A minibinder against HdcB from Fructilactobacillus fructivorans

The starting design is a helical minibinder of 71 residues, and the modelling cannot say with confidence how it sits on its target, the HdcB protein of Fructilactobacillus fructivorans. Every gain, loss and unchanged result described here, like every structure, is computed rather than measured.

The target sequence, which may be one domain of the protein: MHAKLSKFHGLQKALGSQFNQYLTTNLPKERVRGLLVDKSETKTSVLIITKTELLIFQDENQTFSHRSYPRNMIETMTFVSGVPNGALKFQIRNQKFNYQNIVYGRVYDFTQSVLKRGLTAAKYDNTIRGESNYLTNTDHGKEVDRLRVAMQNGKLSRYEYDDLNGSISKAGK

The starting binder sequence: SEERLEVVRIIINILLDVLENLDDPEIAKHVNEILKAMRREAKRYGIPERHYEPARRVIVRAARREGIKIN

Each variant is made from the reference, meaning the best design so far, and is compared with it. Replacements are always in the binder, and target residues are marked as such.

The variant I10→G/L16→F scores below the starting design. Both positions lie in helix 1, and neither design has a reliable placement, so contacts cannot explain the loss. On general grounds, glycine may destabilize the helix while removing a hydrophobic side chain, and a rigid phenylalanine ring may not fit where leucine does.

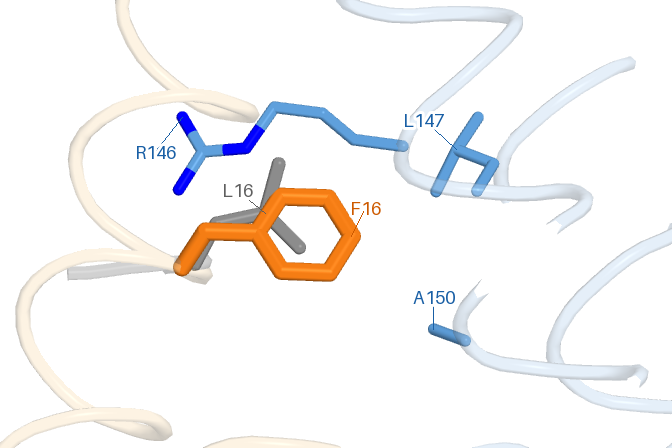
L16→F near target R146, L147 and A150, with the old binder laid onto the new pose, the old side chain in gray, the new one in orange and target residues in blue. Each close-up shows one of several predicted models, with close polar atoms joined by dashes; the description keeps to bonds found in a majority of the models.

With R9→G/L15→F/D17→W, predicted binding is weaker. Helix 1 loses a positive and a negative charge and takes on a flexible glycine and two bulky aromatic side chains. The binder's position remains uncertain, and the loss cannot be assigned to any one replacement.

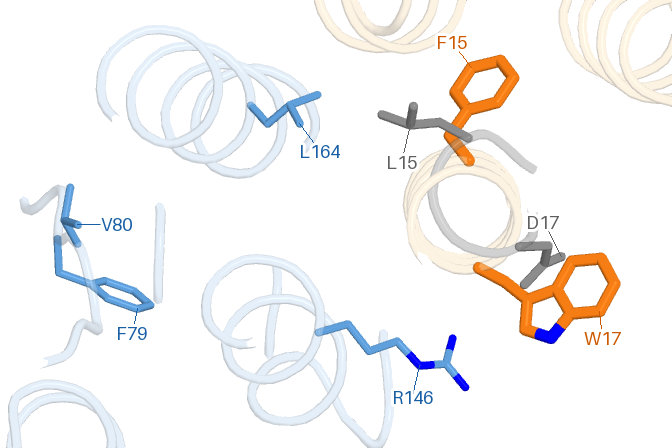
D17→W and L15→F, shown with target F79, V80, R146 and L164.

R9→M/L16→E/D17→Y is expected to reduce affinity. It removes the same two charges from helix 1 and puts a carboxylate in place of a hydrophobic leucine. There are again no dependable contacts to read, but this loss comes without a glycine, which suggests that at least one of the original side chains matters in itself.

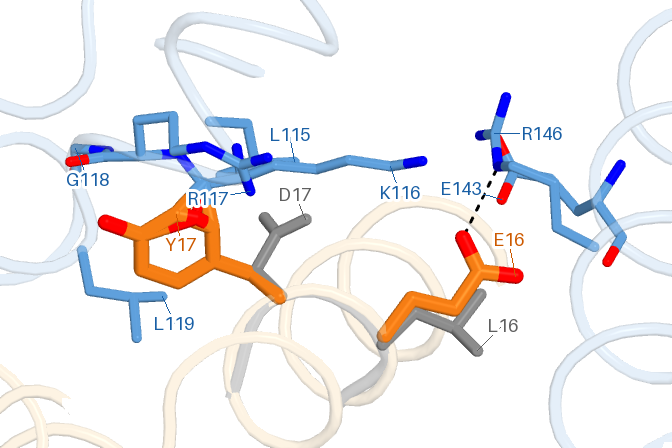
D17→Y and L16→E with target L115, K116, R117, G118, L119, E143 and R146, the old binder overlaid on the new pose.

I27→L/R57→V leaves predicted binding about the same. The first replacement exchanges similar hydrophobic residues in helix 2, and the second removes a positive charge from helix 3. The binder still finds no clear seat on the target, and neither replacement is kept.

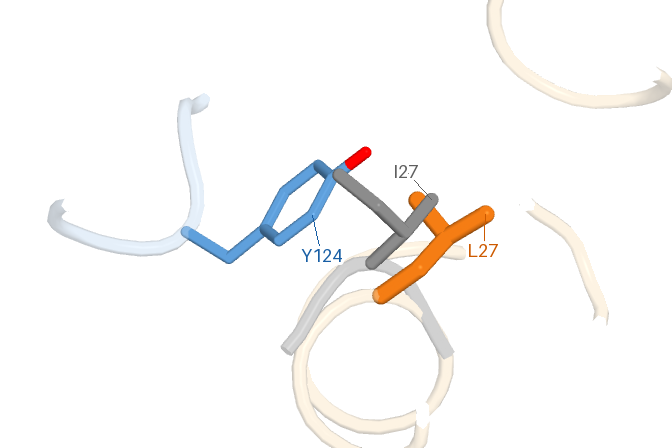
I27→L beside target Y124, with the old binder laid onto the new pose.

Together, L16→E/E20→S/P54→H are expected to hurt. Helix 1 gains an acid at position 16 and loses one at position 20, while helix 3 loses its proline. No trustworthy pose is available to explain the result. All the variants that replace L16 do worse, which hints that leucine suits this position, though it is never changed alone.

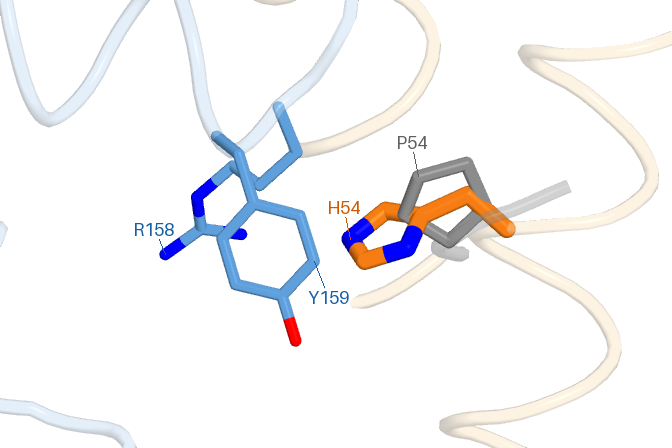
P54→H with target R158 and Y159, the old binder superimposed on the new pose.

R4→F/L19→Y scores below the reference, which is still the starting design. Aromatic rings replace a charged side chain near one end of helix 1 and an aliphatic one near the other. Their bulk may be unwelcome, but with the placement unresolved this is only a guess.

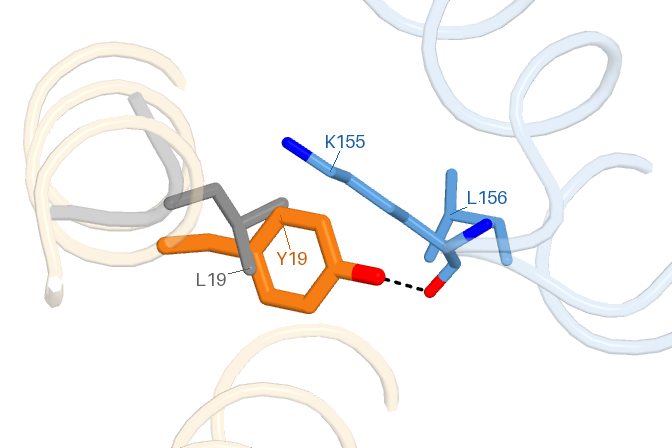
L19→Y near target K155 and L156, with the old binder laid onto the new pose.

I10→M/A55→V scores about level with the reference. This variant does take up a defined pose, in which V55 of helix 3 rests against target L164 and M10 of helix 1 has no lasting partner. Valine against leucine is a reasonable hydrophobic match, but it brings no net gain here, and the pair is not carried forward.

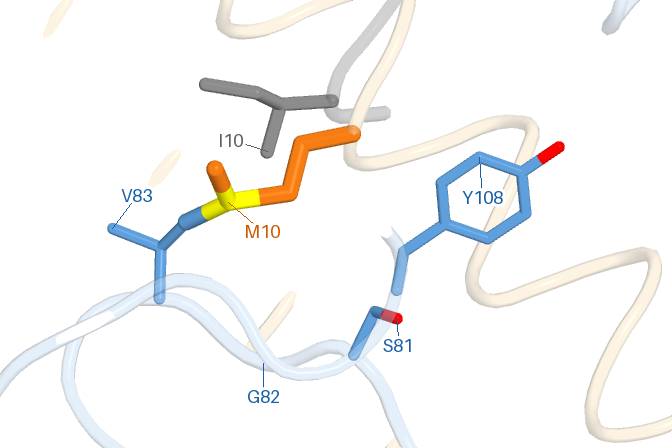
I10→M, shown with target S81, G82, V83 and Y108.

For E2→R/E20→D, predicted binding is essentially unchanged. R2, at the start of helix 1, makes no consistent contact, while D20 at the far end forms salt bridges with target R146 and K155. An acid suits these basic neighbours, but the original glutamate offers the same charge, which may be why nothing is gained. The starting design remains the reference.

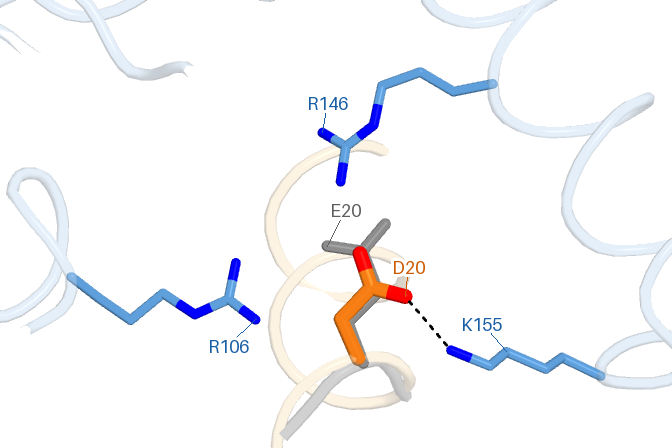
E20→D with target R106, R146 and K155, the old binder overlaid on the new pose.

I12→V/H51→L is expected to enhance affinity, and the variant becomes the reference. Where the starting design has no settled position, this one fits V12 of helix 1 against target E143, L147 and I168. In helix 3, L51 lies against target K170 and A171, and its backbone hydrogen-bonds to target S167. The smaller valine may let helix 1 sit closer to the target's helices, and leucine plausibly suits an alanine and the hydrocarbon stem of a lysine better than polar histidine does. Their separate shares of the gain are unknown.

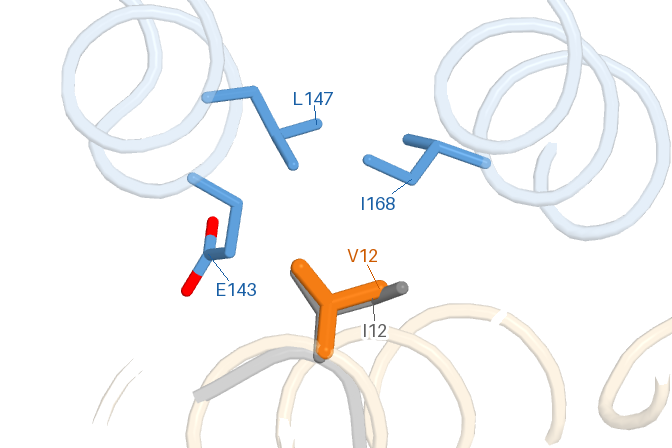
I12→V among target E143, L147 and I168, with the old binder laid onto the new pose.

Predicted binding is weaker with L5→M/D17→E/I27→K, and the binder is no longer placed reliably. In the reference, L5 nestles against target I168, A171 and G172, D17 forms a salt bridge with target R146, and I27 has no stable contact. Methionine and glutamate keep the character of the residues they replace but reach farther, so the fit may depend on length and shape. Lysine could also disturb helix 2 of the binder itself. The reference stays as it is.

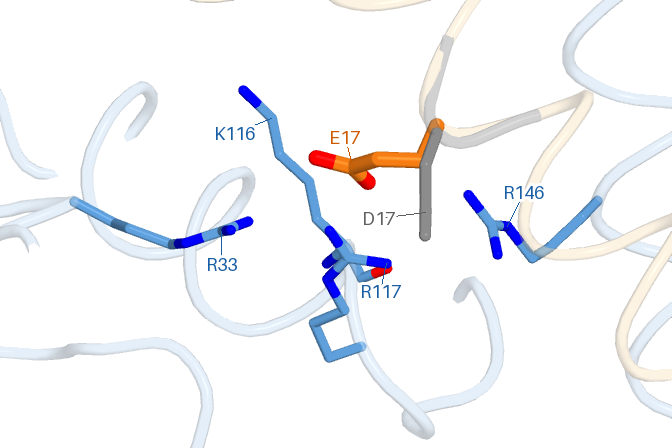
D17→E with target R33, K116, R117 and R146, the variant laid onto the earlier design's pose.

R4→I/V12→A/D17→E scores far below the reference and also loses the defined pose. Of the original helix 1 residues, R4 only grazes target A171, whereas V12 sits among target E143, L147 and I168 and D17 pairs with target R146. Alanine probably leaves a gap that valine fills. Since valine also replaced isoleucine in an improved design, position 12 may have a narrow preference for size. D17→E appears in both this loss and the previous one, however, and could share the blame.

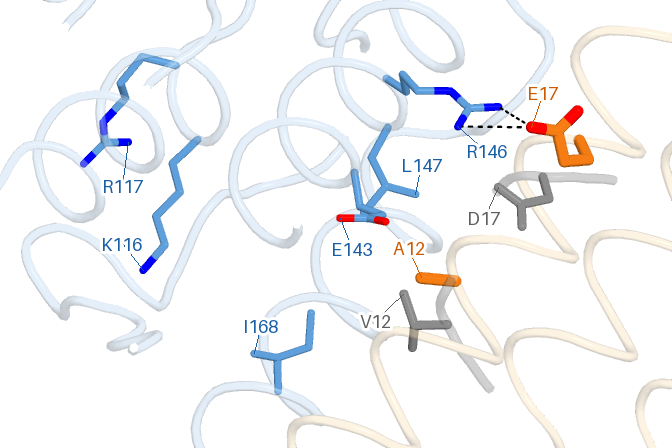
V12→A and D17→E, shown with target K116, R117, E143, R146, L147 and I168.

E6→R/I14→T/V58→T is expected to help, and all three replacements pass into the new reference. The pose shifts. In helix 1, T14 meets target L135 where I14 had no regular partner, and position 6 has no persistent contact before or after. In helix 3, V58 touched target L156 and E160, while T58 keeps only E160. V12 also loses its contact with target E143. Threonine may be more comfortable than a purely hydrophobic residue in partly exposed positions, such as beside a glutamate, but the contacts do not clearly account for the gain.

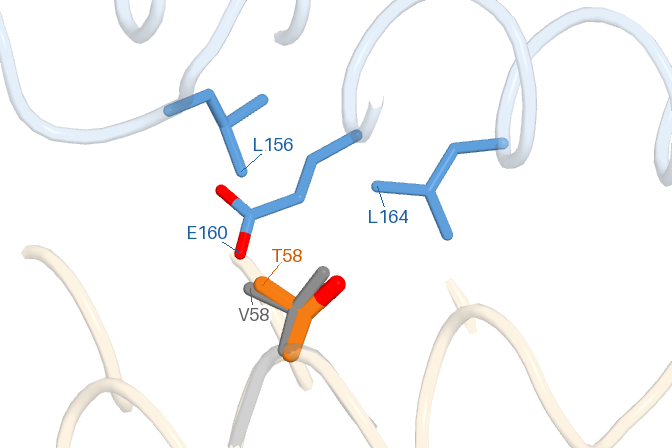
V58→T near target L156, E160 and L164, with the old binder superimposed on the new pose.

R4→H/R9→K/V60→A makes no appreciable difference to predicted binding and is not kept. In the reference, R9 hydrogen-bonds to the backbone of target T138 and D139, lies along target H140 and E143, and forms a salt bridge with that glutamate. In the variant's shifted pose, K9 retains only the packing against target E143. H4 brushes target A171 as R4 did, and position 60 in helix 3 stays without a firm contact. The arginine's polar network thus seems to matter less than its appearance suggests, at least when another long, positive side chain takes its place.

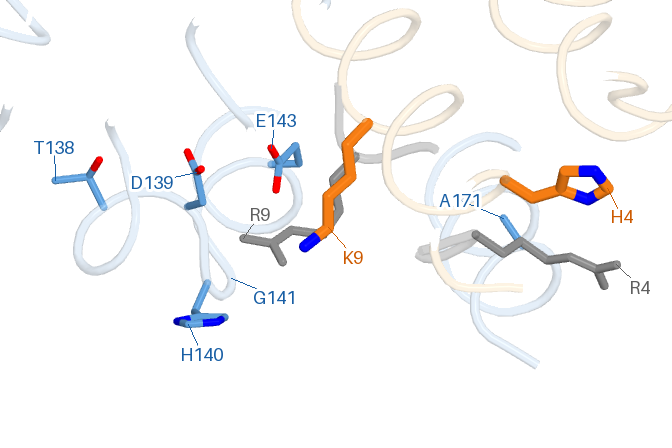
R9→K and R4→H, shown with target T138, D139, H140, G141, E143 and A171.

With L15→M/E33→R/I34→Y, predicted binding is far stronger, and this variant becomes the reference. Neither E33 nor I34 of helix 2 held a steady contact with the target. Now R33 hydrogen-bonds to target N101 and to the backbone of target Q100, and Y34 leans on V80 in a target strand. In helix 1, M15 contacts target L164 as leucine did.

The pose also shifts. R6 gains a salt bridge with target D109, although it comes close to the like charge of target R106. I10 now presses against that same target arginine, and S1 gives up a backbone hydrogen bond with target K173. A likely reading is that the longer side chains on helix 2 span a gap and broaden the interface, but no replacement is isolated, and the flexible methionine may help the binder settle.

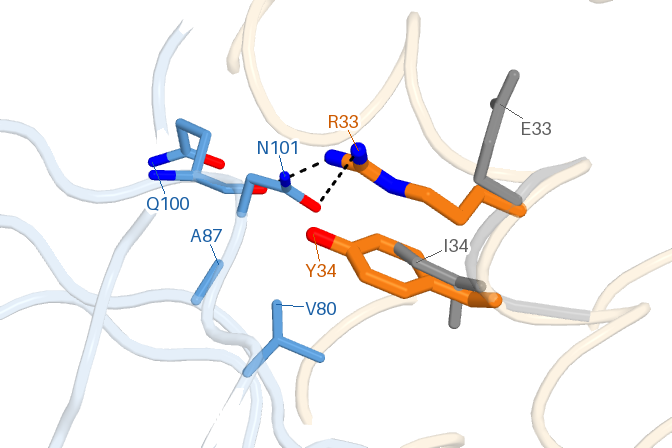
I34→Y and E33→R with target V80, A87, Q100 and N101, the old binder laid onto the new pose.

N13→S/M38→I scores above the reference, and both replacements are kept. In helix 1, N13 lay against target Y108 and E143 and hydrogen-bonded to target E143 and R146. S13 keeps the contact with the tyrosine and the hydrogen bond to the arginine, but lets go of the glutamate. In helix 2, I38 only skims target V83, as methionine did. Elsewhere, N21 gains a contact with target T78. The smaller serine may allow helix 1 to lie more snugly, though the local contacts alone do not explain the improvement.

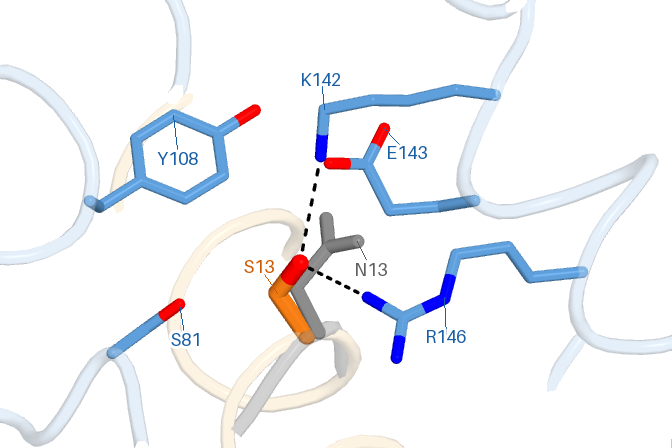
N13→S, shown with target S81, Y108, K142, E143 and R146.

This variant is the best design overall. It carries E6→R/I12→V/N13→S/I14→T/L15→M/E33→R/I34→Y/M38→I/H51→L/V58→T, scores far above the starting design and has a confidently predicted interface.

The final binder sequence: SEERLRVVRIIVSTMLDVLENLDDPEIAKHVNRYLKAIRREAKRYGIPERLYEPARRTIVRAARREGIKIN

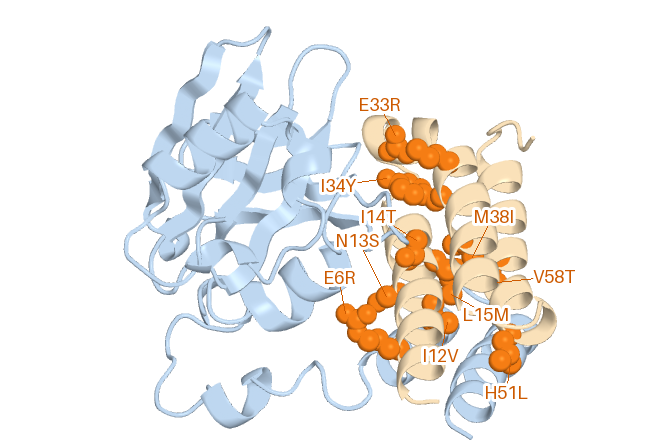
The whole final complex, with the target in pale blue, the binder in pale orange and the side chains that differ from the start as orange spheres.

Against this target, the predictions favor a binder whose first helix carries most of the interface. Its L5, V8, V12, M15, L16 and L19 provide nonaromatic, hydrophobic side chains for a surface that includes target L147, L156, L164, I168 and A171, while I10 covers target V83, R106 and Y108. Beside these, small polar and acidic residues are favored. S13, D17 and E20 all engage target R146, and T14 and D17 hydrogen-bond to the target loop at G82 and S81 respectively. Positive residues at positions 6 and 9 pair with target D109 and E143, with lysine apparently tolerated at 9.

The predictions also favor support from the other two helices. In helix 2, that means a long hydrogen-bond donor at position 33 to reach target Q100 and an aromatic ring at 34 to cover target V80, with E41 and Y45 engaging target R106. In helix 3, it means a hydrophobic residue at 51 against target K170 and A171, and R57, T58 and R61 facing the acidic target residues D163 and E160.

The predictions disfavor variants with alanine at position 12, phenylalanine at 15, phenylalanine or glutamate at 16, glutamate or an aromatic residue at 17, tyrosine at 19, or glycine within helix 1, as well as those that remove the positive charge at 9. Because every replacement comes with others, each of these preferences is an inference. The warnings that recur most are against replacing L16 and D17.